# Side-chain substitutions in a minibinder against PhoP

The target was the DNA-binding transcriptional regulator PhoP from Enterobacterales.

Target sequence: MRQSTANKLTAFEYTIIETLIRNAGKVVSKDTLMLQLYPDAELRESHTIDVLMGRLRKKLQVEHDKDVITTIRGQGYRFDAS

Starting binder sequence: PSEEEKRERKEEYLRLEKVIKEPQEILARYLAGWKSEKKKKVFRRLYGLLQDFKEDNREDYEEFVRENM

Backbone model:
Amino acid sequence: MRQSTANKLTAFEYTIIETLIRNAGKVVSKDTLMLQLYPDAELRESHTIDVLMGRLRKKLQVEHDKDVITTIRGQGYRFDAS
Amino acid sequence: PSEEEKRERKEEYLRLEKVIKEPQEILARYLAGWKSEKKKKVFRRLYGLLQDFKEDNREDYEEFVRENM
Repeated sequence: MRQSTANKLTAFEYTIIETLIRNAGKVVSKDTLMLQLYPDAELRESHTIDVLMGRLRKKLQVEHDKDVITTIRGQGYRFDAS
Repeated sequence: PSEEEKRERKEEYLRLEKVIKEPQEILARYLAGWKSEKKKKVFRRLYGLLQDFKEDNREDYEEFVRENM
């Protein structure tokens, strides 16, 4: 089922990228990102930050995990503005 | 050298970031001081995605008000 335009952000994706942009240059942990998406600790979805990040990178048409959004293995993600 | 100029620009940037609340406004600052053509394209694309999201949410709010008035 397709309900939106082909290249628009979902609310989850918007929350992730907004958080990263506001913290540009700093590593944002996966736990911090999860709390932005699911502030109620009892509500857990099957989606992971890694899956949502992949979708976000695809919509941005970035070719590498170090291009604009950098993966910090074992810690989280960083928005690289420089 | 321009070491003091670089420091002053960095401090001004940090002050503006505290005041700027919209992520697309923050992103526009990065576009102004630019290096990579690939990054420019990604930032422009991201800016458009953020604007589209904002417009979609505005319409949802106006629809809610219309349906409950």

All structures and binding outcomes described here were predicted by computation rather than measured.

## The second helix and its surroundings

The first mutant changed binder Tyr30 to Gly, Lys38 to Gln and Leu46 to Asp. Tyr30 had rested against target Ala24, Phe79 and Ala81, Lys38 had paired with target Glu63, and Leu46, midway along the second helix, had sat among target Ile17, Leu60 and Phe79. The substitutions left the predicted hold far looser, and no reliable pose emerged. Burying a carboxylate among hydrophobic residues was a likely cost, though removing the tyrosine ring could also have contributed. The starting design remained the parent sequence, which was replaced only when a mutant improved on it.

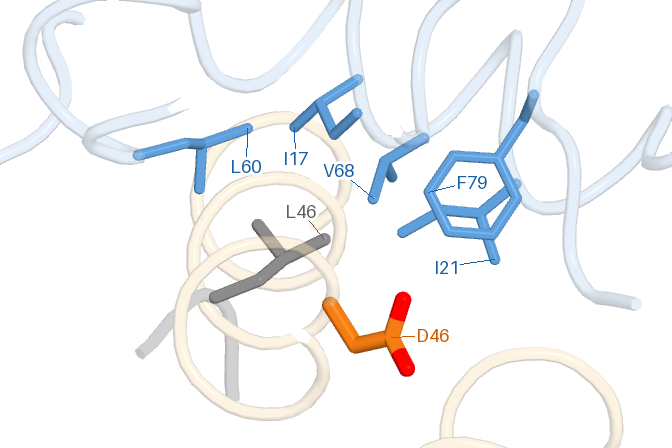
Leu46 to Asp, overlaid on the parent pose, with the old side chain gray, the new one orange and target Ile17, Leu60 and Phe79 blue. Only one of the repeated predictions is pictured each time, with dashes for its possible hydrogen bonds; the text counts only contacts that most of the models share.

The next mutant changed Lys35 to His and Leu49 to Val. Lys35, in the binder's loop, had no regular partner, whereas Leu49 had touched target Asn7, Leu9 and Lys59. The modelled complex showed impaired binding. His35 hydrogen-bonded to the backbone of target Ala81, but Val49 reached only target Leu9, which binder Phe53 no longer touched. Valine, which is β-branched and a poor helix former, may have unsettled this stretch.

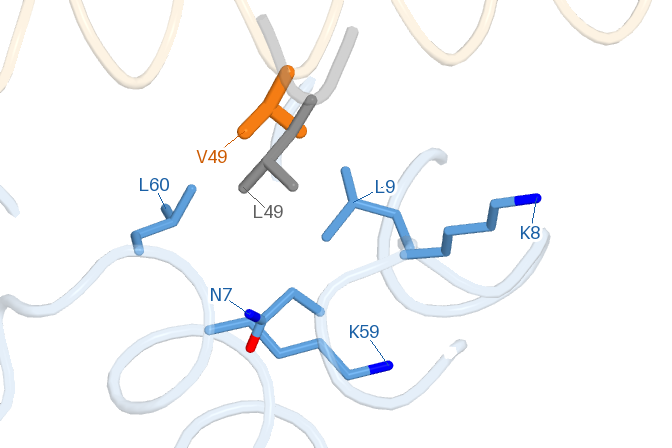
Leu49 to Val beside target Asn7, Leu9 and Lys59.

Lys39 to Arg was then paired with Asp56 to Arg. At opposite ends of the second helix, Lys39 had packed and hydrogen-bonded with target Ser82, and Asp56 had formed a salt bridge with target Lys8. The binder was predicted to be about as good as the parent sequence, and neither substitution was kept. Arg39 preserved the hydrogen bond. Arg56 brought a like charge near target Lys8 but bonded to the backbone of target Leu9, perhaps in compensation.

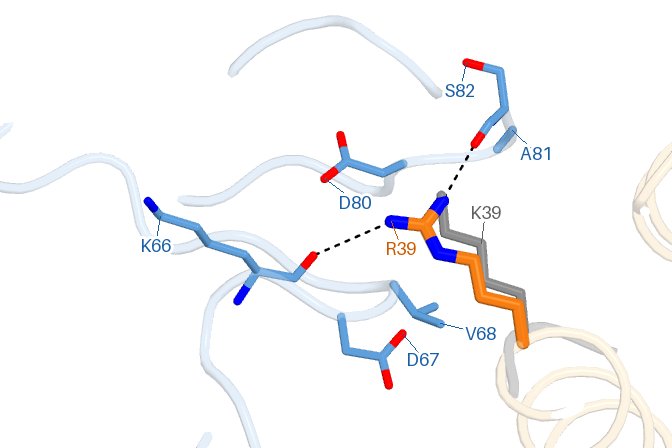
Lys39 to Arg near target Asp67, Asp80 and Ser82.

Leu46 to Ala and Leu49 to Tyr altered adjacent helical turns, one facing target Ile17, Leu60 and Phe79, the other target Asn7, Leu9 and Lys59. This mutant was a much weaker predicted hit than the parent sequence, and its placement was uncertain. Alanine may have left the hydrophobic patch underfilled, while tyrosine may have crowded its edge.

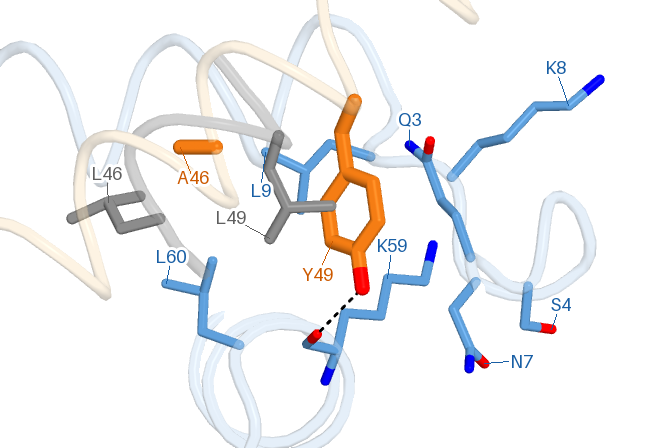
Leu49 to Tyr and Leu46 to Ala, with target Asn7, Leu9, Lys59 and Leu60.

Another mutant combined Leu49 to Val with Asp56 to Ala, replacing the leucine beside target Leu9 and Lys59 and the acid paired with target Lys8. The computed hold was looser. There was no dependable structure to explain why, although both mutants carrying Val49 had now fallen behind the parent sequence.

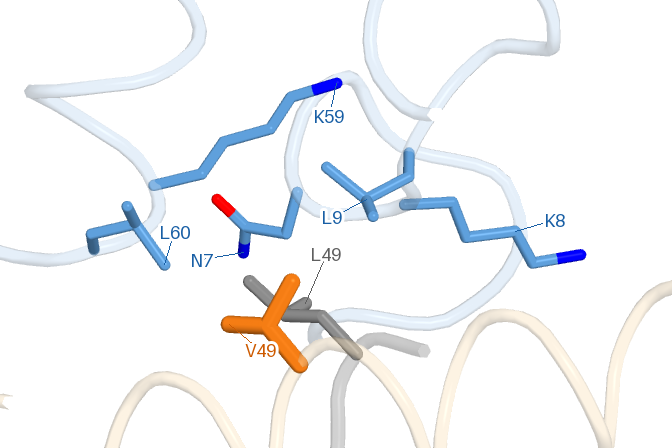
Leu49 to Val near target Lys8, Leu9 and Lys59.

## The middle of the first helix

Glu22 to Val and Pro23 to Thr came next. Binder Glu22 had only grazed target Arg22, and Pro23 had lain against target Glu18 and Ile21. The complex showed greatly improved predicted binding, and this mutant became the parent sequence. Val22 made no lasting contact, Thr23 touched target Ile21, and binder Leu16 and Ile20 now reached target Tyr14. Binder Arg45 exchanged its hydrogen bonds to target Leu60 and Gln61 for one to the backbone of target Lys59. Removing a proline plausibly let the first helix settle against the target, although neither substitution was tested alone.

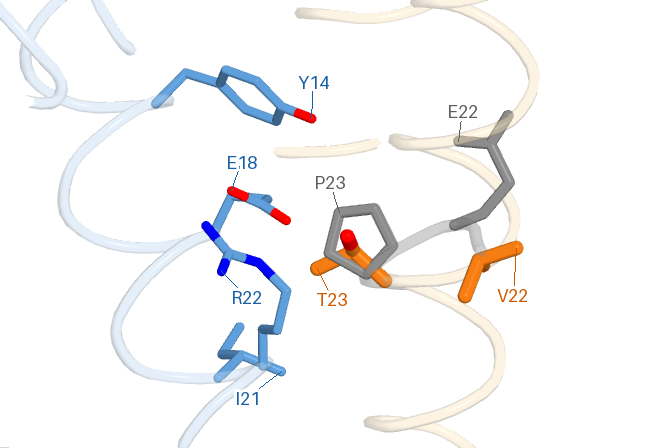
Pro23 to Thr and Glu22 to Val opposite target Tyr14, Glu18, Ile21 and Arg22.

## The hydrophobic face

The following mutant changed Leu27 to Met, Val42 to Leu and Leu46 to Phe. Leu27 had contacted target Ile21 and Phe79, Val42 target Val62 and Val68, and Leu46 target Ile17, Ile21, Leu60 and Phe79. It was predicted to be a far poorer binder than the new parent sequence and could not be positioned reliably. All the replacements were hydrophobic, so excess bulk or mismatched shape was the likely difficulty.

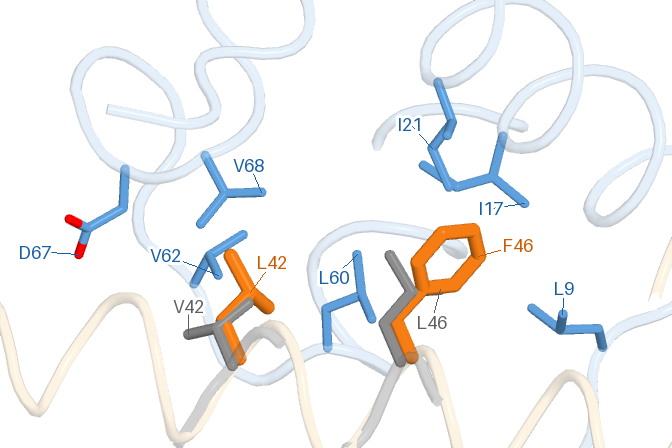
Leu46 to Phe and Val42 to Leu, overlaid on the parent pose, with target Ile17, Leu60, Val62 and Val68.

Phe53 to Met was combined with Glu55 to Asp. Late in the second helix, Phe53 had covered target Leu9, Ala11 and Tyr14, while Glu55 had no consistent partner. The result was a far weaker hit in the predictions. Met53 retained only target Tyr14, and binder Val19 replaced Leu16 against that ring. Binder Phe43 also lost target Ala81, and Leu46 lost target Ile21. A flexible methionine probably could not stand in for the broad aromatic surface.

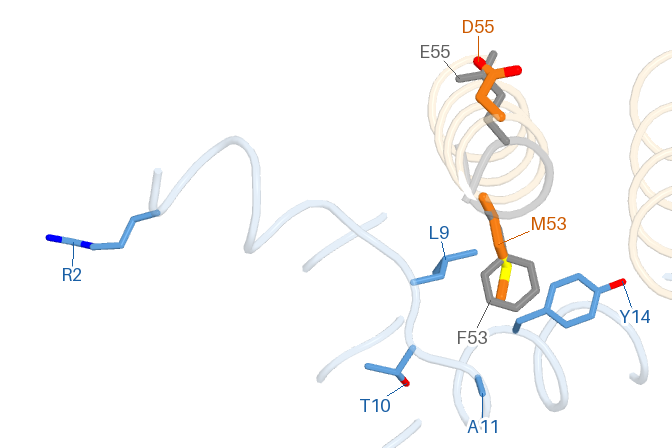
Phe53 to Met and Glu55 to Asp, with target Leu9, Ala11 and Tyr14.

Phe53 to Met appeared again with Leu14 to Glu and Asp52 to Glu, at binder positions that had not engaged the target. The modelled hold was much looser than that of the parent sequence. Glu14 stayed clear of the target and Glu52 merely brushed target Asn7 and Lys8. Met53 again touched only target Tyr14, which binder Val19 and Thr23 also reached. The same decline with different companions implicated the loss of Phe53.

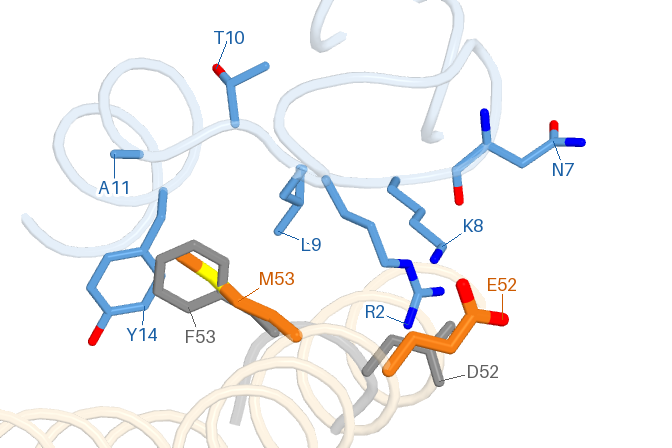
Phe53 to Met and Asp52 to Glu, with target Asn7, Lys8, Leu9 and Tyr14.

Ile26 to Phe and Phe53 to Glu replaced a first-helix contact with target Ile21 and the ring over target Leu9, Ala11 and Tyr14. The complex showed severely impaired computed binding, with no trustworthy pose. A charge presumably suited this largely nonpolar patch poorly, but crowding by Phe26 could not be excluded.

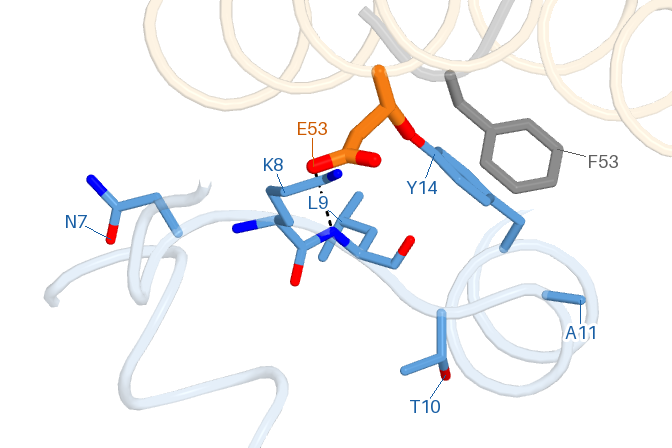
Phe53 to Glu beside target Leu9, Ala11 and Tyr14.

Val42 to Trp and Asp56 to Tyr changed the residues that had met target Val62 and Val68 and target Lys8, respectively. The prediction was for a much poorer binder. Trp42 spread across target Leu60, Val62, Val68, Ile69 and Phe79, and Tyr56 found no stable partner. Binder Lys39, Phe43 and Leu46 lost packing against target Ser82, Ala81 and Ile21, respectively. The indole may have gained its contacts by displacing its neighbors, with the missing salt bridge a possible further cost.

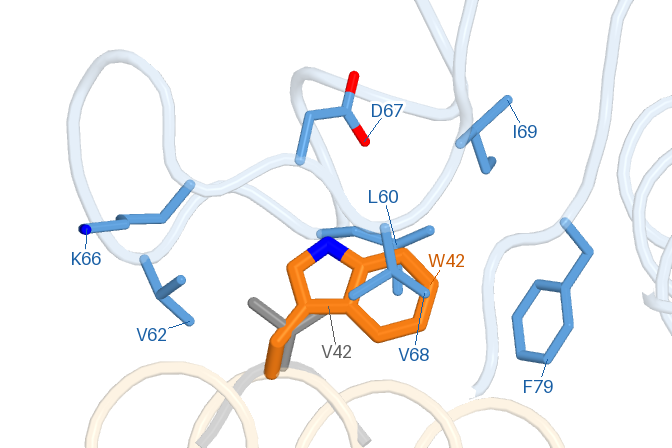
Val42 to Trp among target Leu60, Val62, Val68, Ile69 and Phe79.

## The first helix and the connecting loop

The next mutant changed Val19 to Ser, Val22 to Glu and Trp34 to Leu. Val19 had leaned on target Glu18, and the others had made no persistent contact. It was a stronger predicted hit and became the parent sequence. Ser19 hydrogen-bonded to target Tyr14 and Glu18, the restored Glu22 formed a salt bridge with target Arg22, and Leu34 met target Ser82. Binder Thr23 and the Ile20 backbone also bonded to target Tyr14, although Tyr30 left target Phe79. Polar partners probably suited this polar edge of the target helix better than valines, but the loop substitution could have shared the credit.

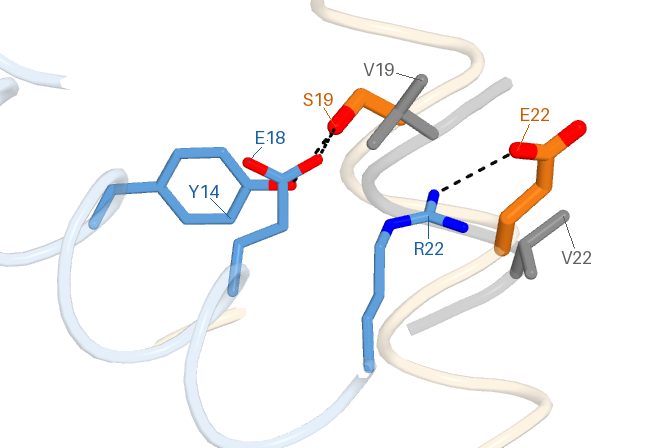
Val19 to Ser and Val22 to Glu opposite target Tyr14, Glu18 and Arg22.

Tyr30 to Leu, Leu34 to Val and Lys38 to Arg clustered around the loop. Tyr30 had touched target Ala24 and Ala81, Leu34 target Ser82, and Lys38, faintly, target Asp67. The predicted hold stayed about as it was, so the parent sequence was retained. Leu30 kept the tyrosine's partners and added target Phe79, Val34 only skimmed target Ala81, and Arg38 formed a salt bridge with target Asp67. Small gains and losses may have cancelled.

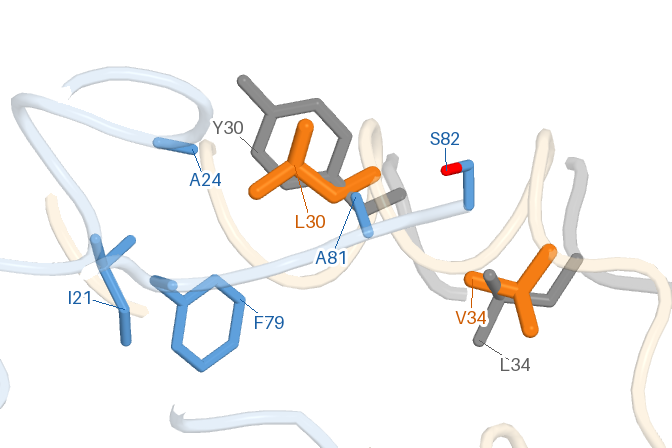
Tyr30 to Leu and Leu34 to Val, with target Ala24, Phe79, Ala81 and Ser82.

## Along the second helix

Lys39 to Ser, Leu50 to Trp and Asp56 to Gln replaced the binder's partners for target Ser82, Tyr14 and Lys8, respectively. The modelled complex showed greatly impaired binding. Ser39 and Gln56 scarcely reached those partners, while Trp50 extended over target Leu9, Tyr14, Ile17, Glu18 and Ile21. Packing shifted nearby, with binder Leu46 losing target Ile17 and Leu27 trading target Phe79 for Ile21. An oversized ring, weakened polar contacts or both could have been responsible.

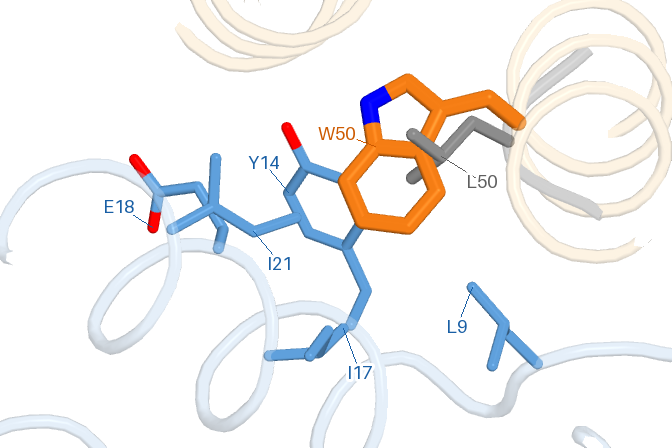
Leu50 to Trp among target Leu9, Tyr14, Ile17, Glu18 and Ile21.

Leu46 to Ile and Leu49 to Ala followed. Leu46 had nestled among target Ile17, Ile21, Leu60 and Phe79, and Leu49 against target Leu9, Lys59 and Leu60. Predicted binding was essentially unchanged, and the substitutions were not carried forward. Ile46 kept target Leu60 and Phe79, and Ala49 only target Leu9. New polar contacts, from binder Lys38 to target Asp65 and from Lys39 to the target backbone, may have offset the reduced packing. The tolerance of helix-favoring alanine suggested that shortness alone had not explained the Val49 results.

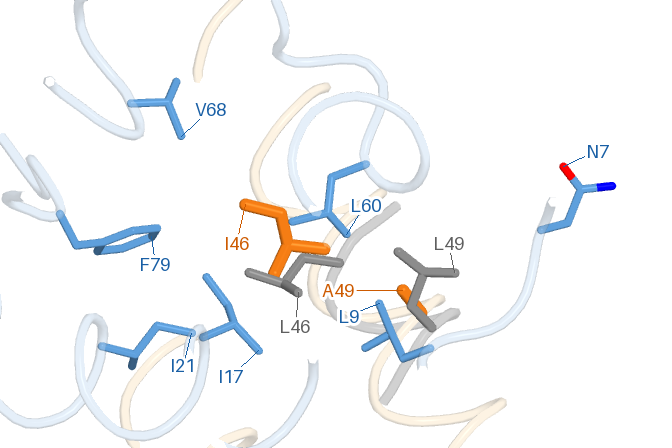
Leu46 to Ile and Leu49 to Ala, with target Leu9, Ile17, Leu60 and Phe79.

A further mutant changed Leu27 to Phe, Leu34 to Gln and Arg45 to Pro. Leu27 had touched target Phe79 and Leu34 target Ser82, while Arg45 had lain along target Leu60 and Gln61 and bonded to the backbone of target Lys59. It was computed to be a far weaker hit than the parent sequence. Phe27 contacted target Ile21 and Phe79, and Gln34 bonded to the backbone of target Ala81, but Pro45 kept none of the arginine's contacts. Proline probably also distorted the helix just before Leu46.

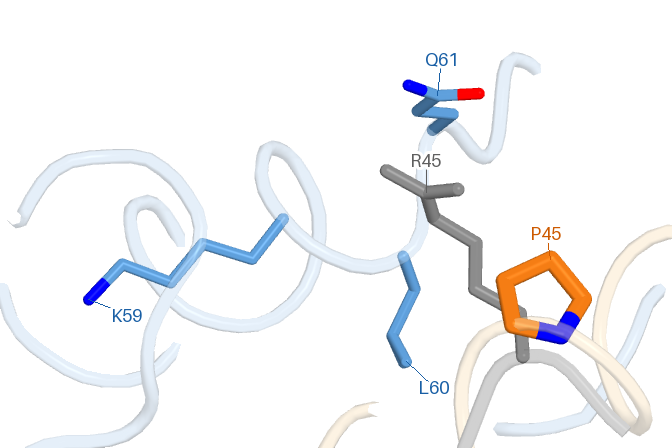
Arg45 to Pro beside target Lys59, Leu60 and Gln61.

## The whole interface

The best design overall differed from the start by Val19 to Ser, Pro23 to Thr and Trp34 to Leu, and was predicted to bind far better.

Final binder sequence: PSEEEKRERKEEYLRLEKSIKETQEILARYLAGLKSEKKKKVFRRLYGLLQDFKEDNREDYEEFVRENM

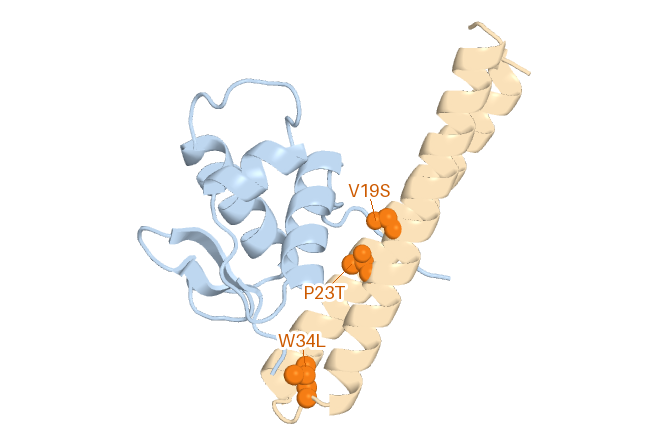
The final complex, with the target pale blue, the binder pale orange and the side chains that differ from the start as orange spheres.

Because substitutions always came in groups, the preferences of single positions remained inferences. The predictions favored a closely fitted hydrophobic face on the second helix: leucine or isoleucine at binder position 46 against target Leu60 and Phe79, and phenylalanine at 53 over target Leu9, Ala11 and Tyr14. Modestly sized Val42 and Leu50 completed that face, along with Phe43, which was never varied.

On the first helix, the predictions favored Ser19, Glu22 and Thr23 as polar partners for target Tyr14, Glu18 and Arg22, with Ile26 and Leu27 covering target Ile21 and Phe79. The periphery was more permissive, accepting leucine at binder position 30, alanine at 49 and arginine at 38, 39 or 56 in the combinations tried.

The predictions disfavored mutants with proline inside either helix, an acid at 46 or 53, alanine or phenylalanine at 46, valine at 49 or methionine at 53. They also disfavored those with tryptophan at 42 or 50, where the larger side chain touched more of the target while its neighbors lost packing.